The target is a histidine phosphatase family protein from Acidimicrobiia, possibly a single domain of it.

Target sequence: MILVRRAIYSKVPRPKKKTSKISQCSPDRQQRLLSHFAALNLLRSSKVELILVRHARPEHIETSDGSPADPPLAEIGRQQAAAVARWLSEEKIDYLYSSPMRRARQTAMPLEELCGLVANVREEISEFDRDSSAYVPMEVLKEINRPAWERFASGKMSESFHSLTVWFSGVVTALEEIVEQHGGQRVAVVCHGGVINAYLAHCLNFDSDAFMKFDVDYSSVTRVLASSRGHRSVRTVNETTHFRGSPHLSIRD

The site is a mostly helical surface, with a hydrophobic patch bordered by basic side chains. The binder is a three-helix minibinder of 63 residues.

Starting binder: SRSDRIEELLKEIVELMIGLGGEEFDEVDRLLDEALENAKNFKELEEAFKRILELAREMARRQ

At the start, binder helices 1 and 2 cover target Leu33, His36, Phe37 and Leu40, while acidic binder residues pair with target Arg32 and Arg44. All structures and effects on binding given here come from computation, not experiment.

## Mutant 1: Val14Ala/Ile18Val

With Val14Ala/Ile18Val, predicted binding stays about level with the starting design. Both changes shorten hydrophobic side chains on helix 1. Binder residue 14 keeps target Phe37 but loses Ile22 and Leu33, and residue 18 keeps target Lys21 and Cys25 but also loses Ile22. This end of the helix appears to tolerate looser packing. The starting design remains the current lead.

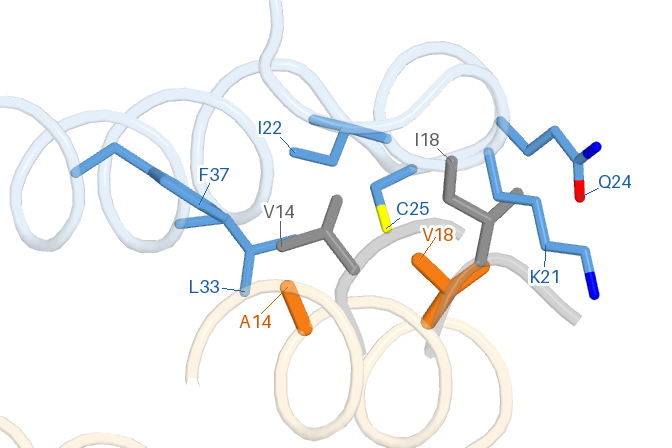
Val14Ala/Ile18Val, with old side chains in gray, new ones in orange, and target residues including Lys21, Ile22, Cys25, Leu33 and Phe37 in blue. Throughout, dashed lines are the polar contacts of just the one model drawn; only those that persist from model to model count as bonds in the text.

## Mutant 2: Asp33Ala/Asn41Asp

In silico, Asp33Ala/Asn41Asp should make little difference to affinity. On helix 2, binder residue 33 gives up its salt bridge to target Arg32, but binder Asp26 forms one, which may compensate. Binder loop residue 41 moves from target Gln181 to Tyr95 and His182, and binder Arg2 loses target Glu180. Neither change is kept.

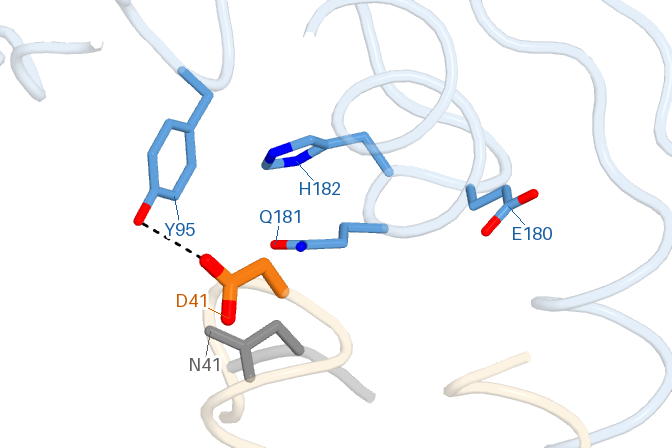
Asn41Asp beside target Tyr95, Glu180, Gln181 and His182.

## Mutant 3: Lys43Glu

Following Lys43Glu, the modelled complex shows improved binding. Binder Lys43, on helix 3, has no stable target contact, whereas Glu43 hydrogen-bonds through its backbone to target Gln181. The adjacent binder loop gains hydrogen bonds to target Tyr95 and Gln185, while binder Arg2 loses its salt bridge to target Glu180. Since Glu43 bonds through its backbone, the charge reversal probably helps indirectly, by shifting how this region sits. This mutant becomes the current lead.

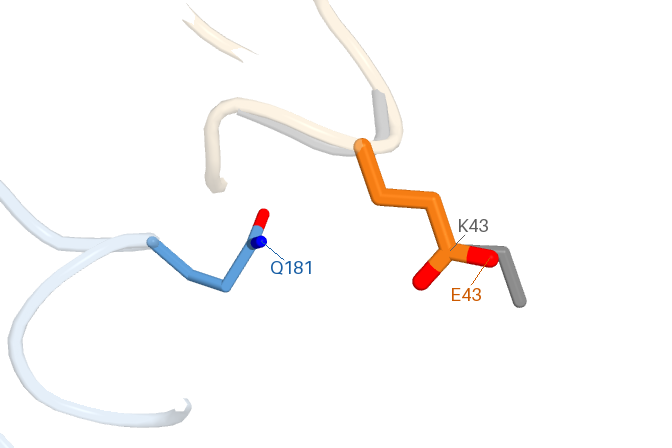
Lys43Glu near target Gln181, with the old binder laid onto the new pose.

## Mutant 4: Lys11Ala

For Lys11Ala, computed binding is essentially that of the current lead. Alanine rests against target Phe37 as lysine does, suggesting that this helix 1 position needs neither the long chain nor its charge. The change is not carried forward.

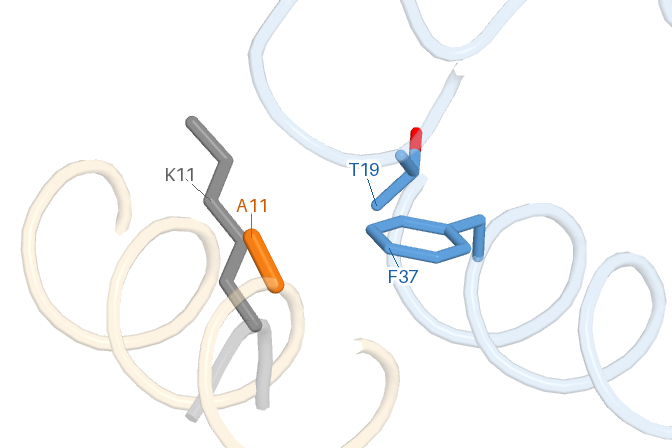
Lys11Ala with target Thr19 and Phe37.

## Mutant 5: Leu10Ile/Leu20Tyr

Leu10Ile/Leu20Tyr is expected to lower affinity. Binder Leu10, on helix 1, spans target His36, Phe37 and Leu40, and isoleucine no longer reaches Leu40. In the binder loop, Tyr20 preserves the backbone hydrogen bond to target Arg29. A poorer fit of the β-branched isoleucine is plausible, though the tyrosine could also contribute. Both changes are dropped.

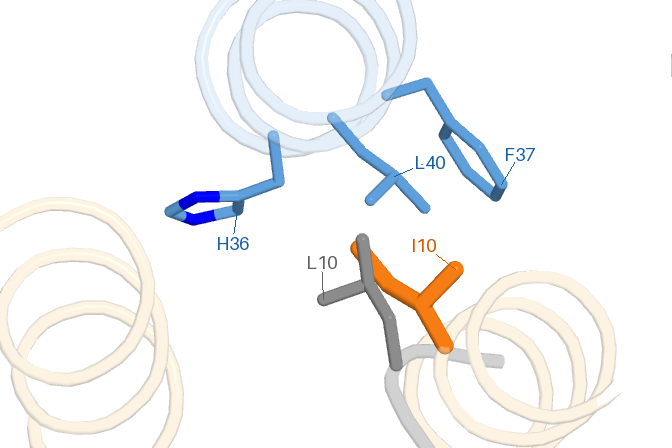
Leu10Ile against target His36, Phe37 and Leu40.

## Mutant 6: Phe25Val/Asp29Glu

After Phe25Val/Asp29Glu, the complex shows severely impaired binding in the model. Binder Phe25, on helix 2, lies against target Arg29, Arg32 and Leu33, while valine only grazes Arg29. Binder Glu29 retains the salt bridge to target Arg32 and touches His36, but without aspartate's hydrogen bond to it. Loss of the broad aromatic surface is a likely cause, although the two effects cannot be separated. The current lead stands.

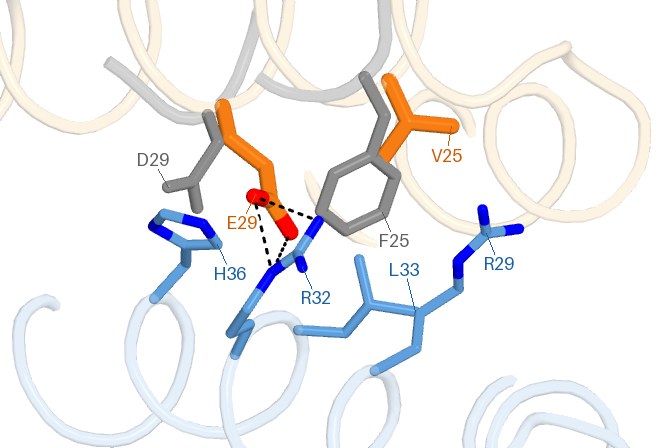
Phe25Val/Asp29Glu with target Arg29, Arg32, Leu33 and His36.

## Mutant 7: Leu10Met/Leu45Val

With Leu10Met/Leu45Val, predicted binding deteriorates. Binder Met10 keeps all of leucine's partners. On helix 3, Val45 loses a marginal contact with target Leu40 and Leu43, and binder Leu36 comes away from target His36 and Leu40. Either change might disturb how the helices pack together over the hydrophobic patch, and neither is kept.

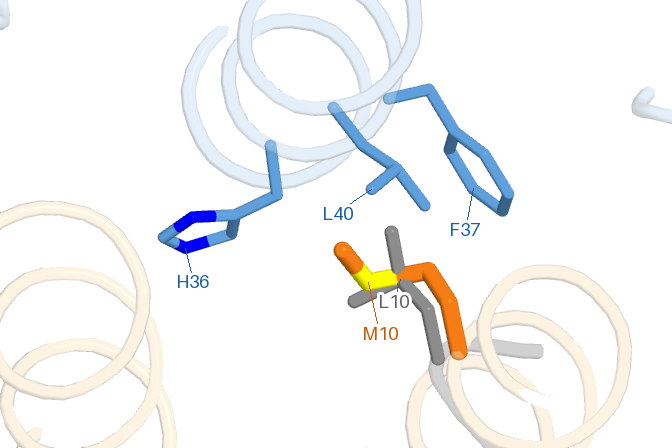
Leu10Met against target His36, Phe37 and Leu40.

## Mutant 8: Ile6Val/Asn41His

By calculation, Ile6Val/Asn41His should reduce affinity. Binder Val6, on helix 1, still touches target Leu40. Binder His41 keeps the hydrogen bond to target Tyr95 and the contact with His182, and adds packing against Tyr95 and Gln181. These contacts do not explain the decline, and the mutant is set aside.

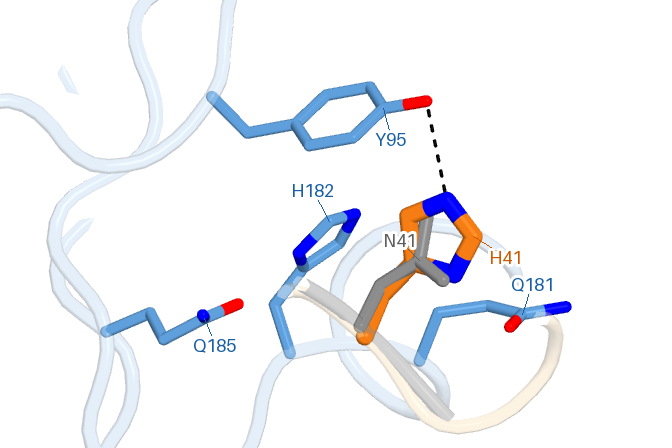
Asn41His among target Tyr95, Gln181, His182 and Gln185.

## Mutant 9: Gly22Asp

Following Gly22Asp, modelled binding is about the same. Glycine, early in helix 2, only brushes target Arg29, whereas aspartate forms a salt bridge with it. Binder Asp26 also pairs with target Arg32. Exposed ion pairs often barely repay the cost of shedding water, which may be the case here. The change is not adopted.

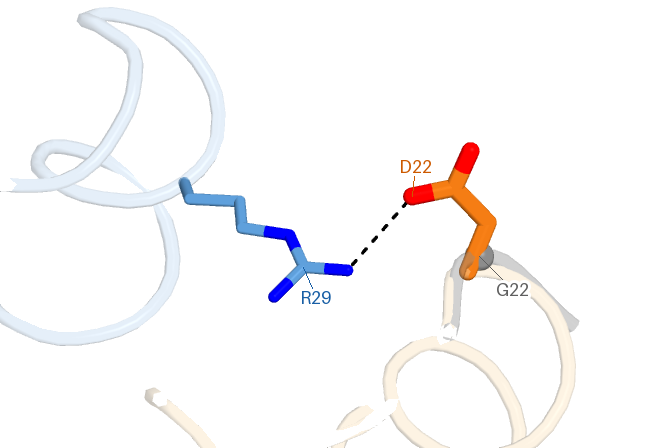
Gly22Asp beside target Arg29.

## Mutant 10: Leu32Arg/Leu36Tyr

For Leu32Arg/Leu36Tyr, computed binding falls below the current lead. Both helix 2 leucines contact target His36, and binder Leu36 also meets target Leu40. The new arginine hydrogen-bonds to target His36 and the backbone of target Arg32, and the tyrosine extends to target Val4, Ala39 and Leu43. Binder Asp29 stops packing against target Arg32. Burying polar groups may cost more than the added contacts return, and the leucines stay.

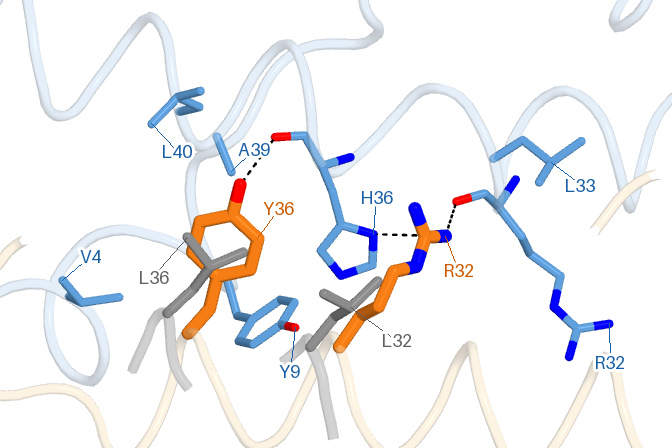
Leu32Arg/Leu36Tyr with target residues including Val4, Arg32, His36, Ala39 and Leu40.

## Mutant 11: Glu7Asp

In silico, Glu7Asp should weaken binding. The shorter acid on helix 1 still pairs with target Arg44, but binder Asp4 loses its salt bridge to that arginine and binder Ser3 no longer packs against it. Glutamate's length may hold the arginine where its other partners can reach it. Glu7 is retained.

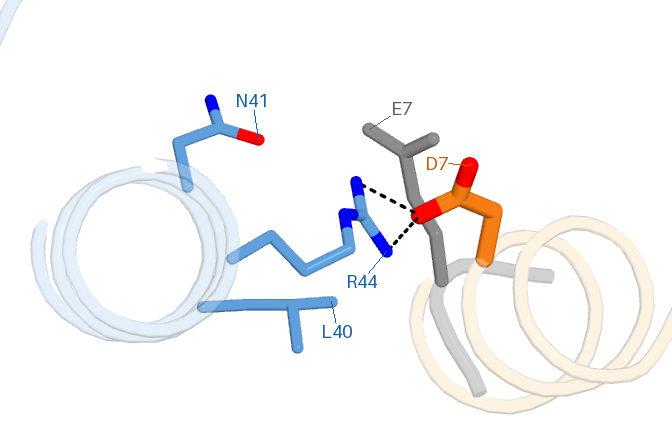
Glu7Asp with target Leu40, Asn41 and Arg44.

## Mutant 12: Leu10Asn/Asp29Pro

After Leu10Asn/Asp29Pro, the complex shows far weaker predicted binding. Binder Asn10 hydrogen-bonds to target His36 and touches Leu40, but loses Phe37. Binder Pro29 forfeits the salt bridge to target Arg32 and the hydrogen bond to His36. An amide in a hydrophobic patch and a proline within helix 2 could each be costly. Both are discarded.

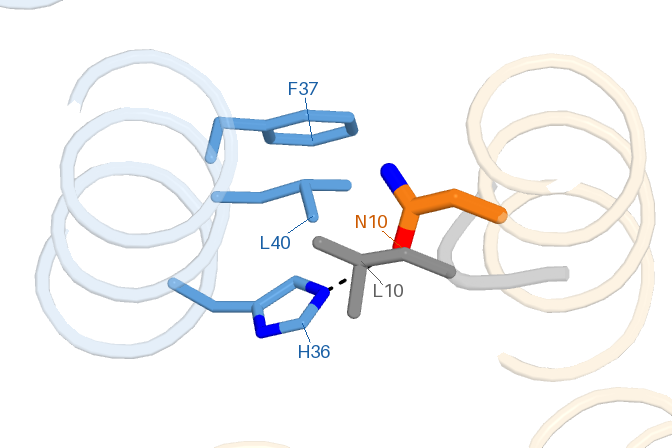
Leu10Asn against target His36, Phe37 and Leu40.

## Mutant 13: Ile18Met

With Ile18Met, modelled binding persists nearly unchanged. Methionine keeps isoleucine's contacts with target Lys21, Ile22 and Cys25 and also reaches Leu33. Together with the earlier valine, this suggests that binder position 18 accepts hydrophobic side chains of several sizes. The current lead stays as it is.

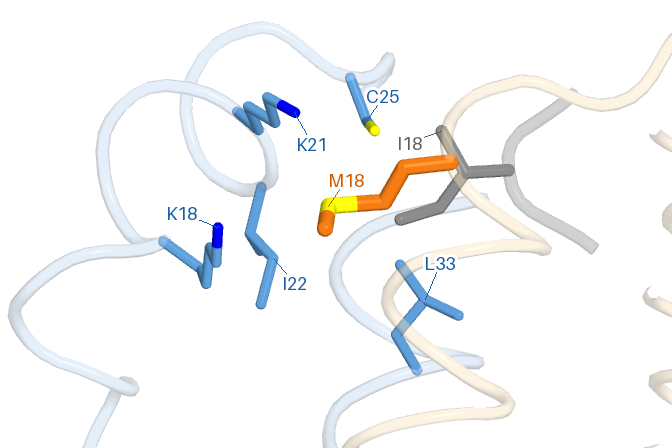
Ile18Met with target Lys18, Lys21, Ile22, Cys25 and Leu33.

## Mutant 14: Asn41Asp

Asn41Asp, now made alone, is predicted to lower affinity. The binder loop residue loses its hydrogen bond to target Tyr95 and lies against Gln181 and His182. In mutant 2, aspartate does bond to that tyrosine, so context seems to matter. One possibility is that the charge fits less well near binder Glu43 than near Lys43, though that mutant also carries Asp33Ala. Asn41 stays.

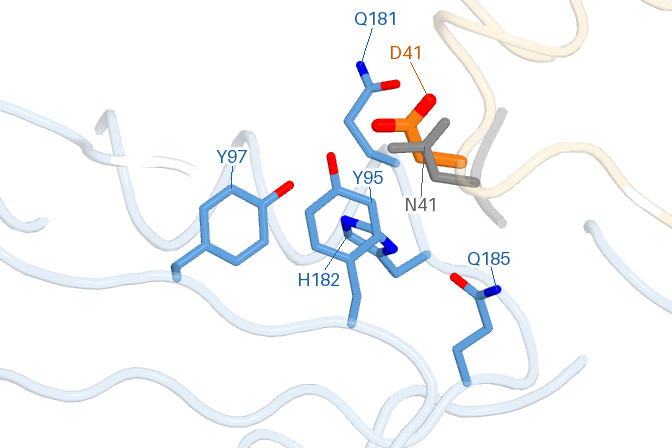
Asn41Asp among target Tyr95, Tyr97, Gln181, His182 and Gln185.

## Mutant 15: Ile18Met/Asp33Arg

Following Ile18Met/Asp33Arg, the complex shows stronger computed binding. Binder Met18 has the same partners as isoleucine. Binder residue 33 leaves target Arg32 and His36 to lie against target Tyr9, an aromatic ring that suits arginine's flat, cationic end. Binder Asp26 takes over the salt bridge to target Arg32, binder Leu36 gains target Tyr9, and binder Glu37 meets target Arg6. Since Ile18Met alone is neutral, Asp33Arg probably drives the gain, though the two may cooperate. Both are carried into the current lead.

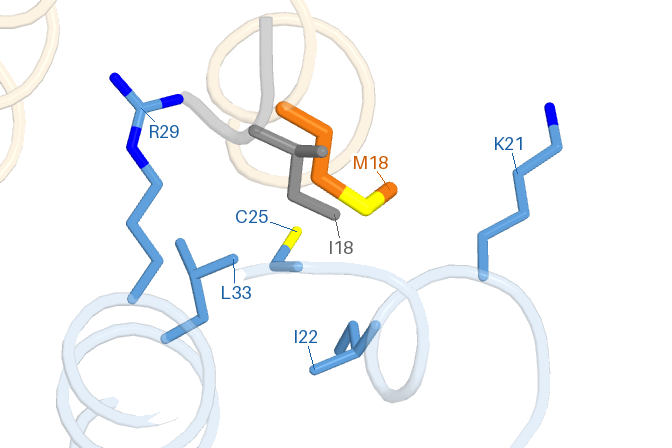
Ile18Met with target Lys21, Ile22, Cys25, Arg29 and Leu33.

## Mutant 16: Glu7Ser/Phe25Ile

For Glu7Ser/Phe25Ile, predicted binding deteriorates sharply. The binder cannot be placed reliably on the target, so the new contacts are unknown. The changes remove an acid that pairs with target Arg44 and the ring that covers target Arg29, Arg32 and Leu33. Earlier mutants suggest both losses could matter, and neither change is kept.

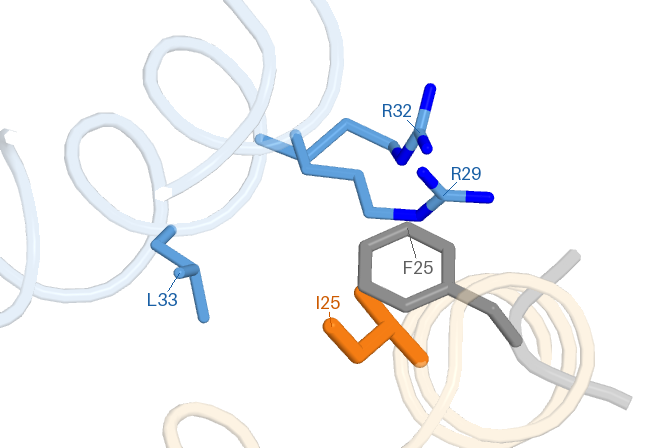
Phe25Ile with target Arg29, Arg32 and Leu33.

## The final design and what the target favors

The best design is mutant 15, which carries Ile18Met/Asp33Arg/Lys43Glu and is predicted to bind far better than the start.

Final binder: SRSDRIEELLKEIVELMMGLGGEEFDEVDRLLREALENAKNFEELEEAFKRILELAREMARRQ

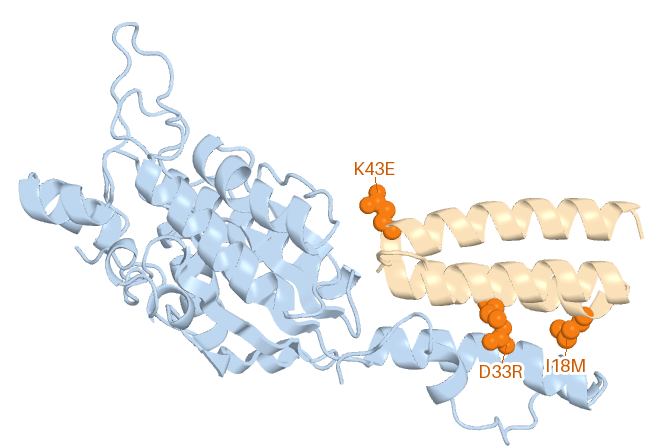
The whole final complex, with the target pale blue, the binder pale orange and the side chains of Ile18Met/Asp33Arg/Lys43Glu as orange spheres.

The predictions favor a hydrophobic center, with binder Leu10, Leu32 and Leu36 over the patch formed by target His36, Phe37 and Leu40, and an aromatic ring at binder position 25 beside target Leu33. Every mutant altering these residues fares worse, although each carries two changes. Around the center, the favored binder has a full-length glutamate at 7 for target Arg44 and an aspartate at 29 for target Arg32 and His36.

The predicted gains lie at the edges: arginine at binder position 33 against target Tyr9, and glutamate at 43, with binder Asn41 preserved to bond to target Tyr95. Binder positions 11, 14, 18 and 22 tolerate the changes tried. The models argue against polar groups in the hydrophobic center, proline within helix 2, a smaller side chain at 7 or 25, and aspartate at 41 alongside binder Glu43. Extra contacts alone do not ensure better predicted binding.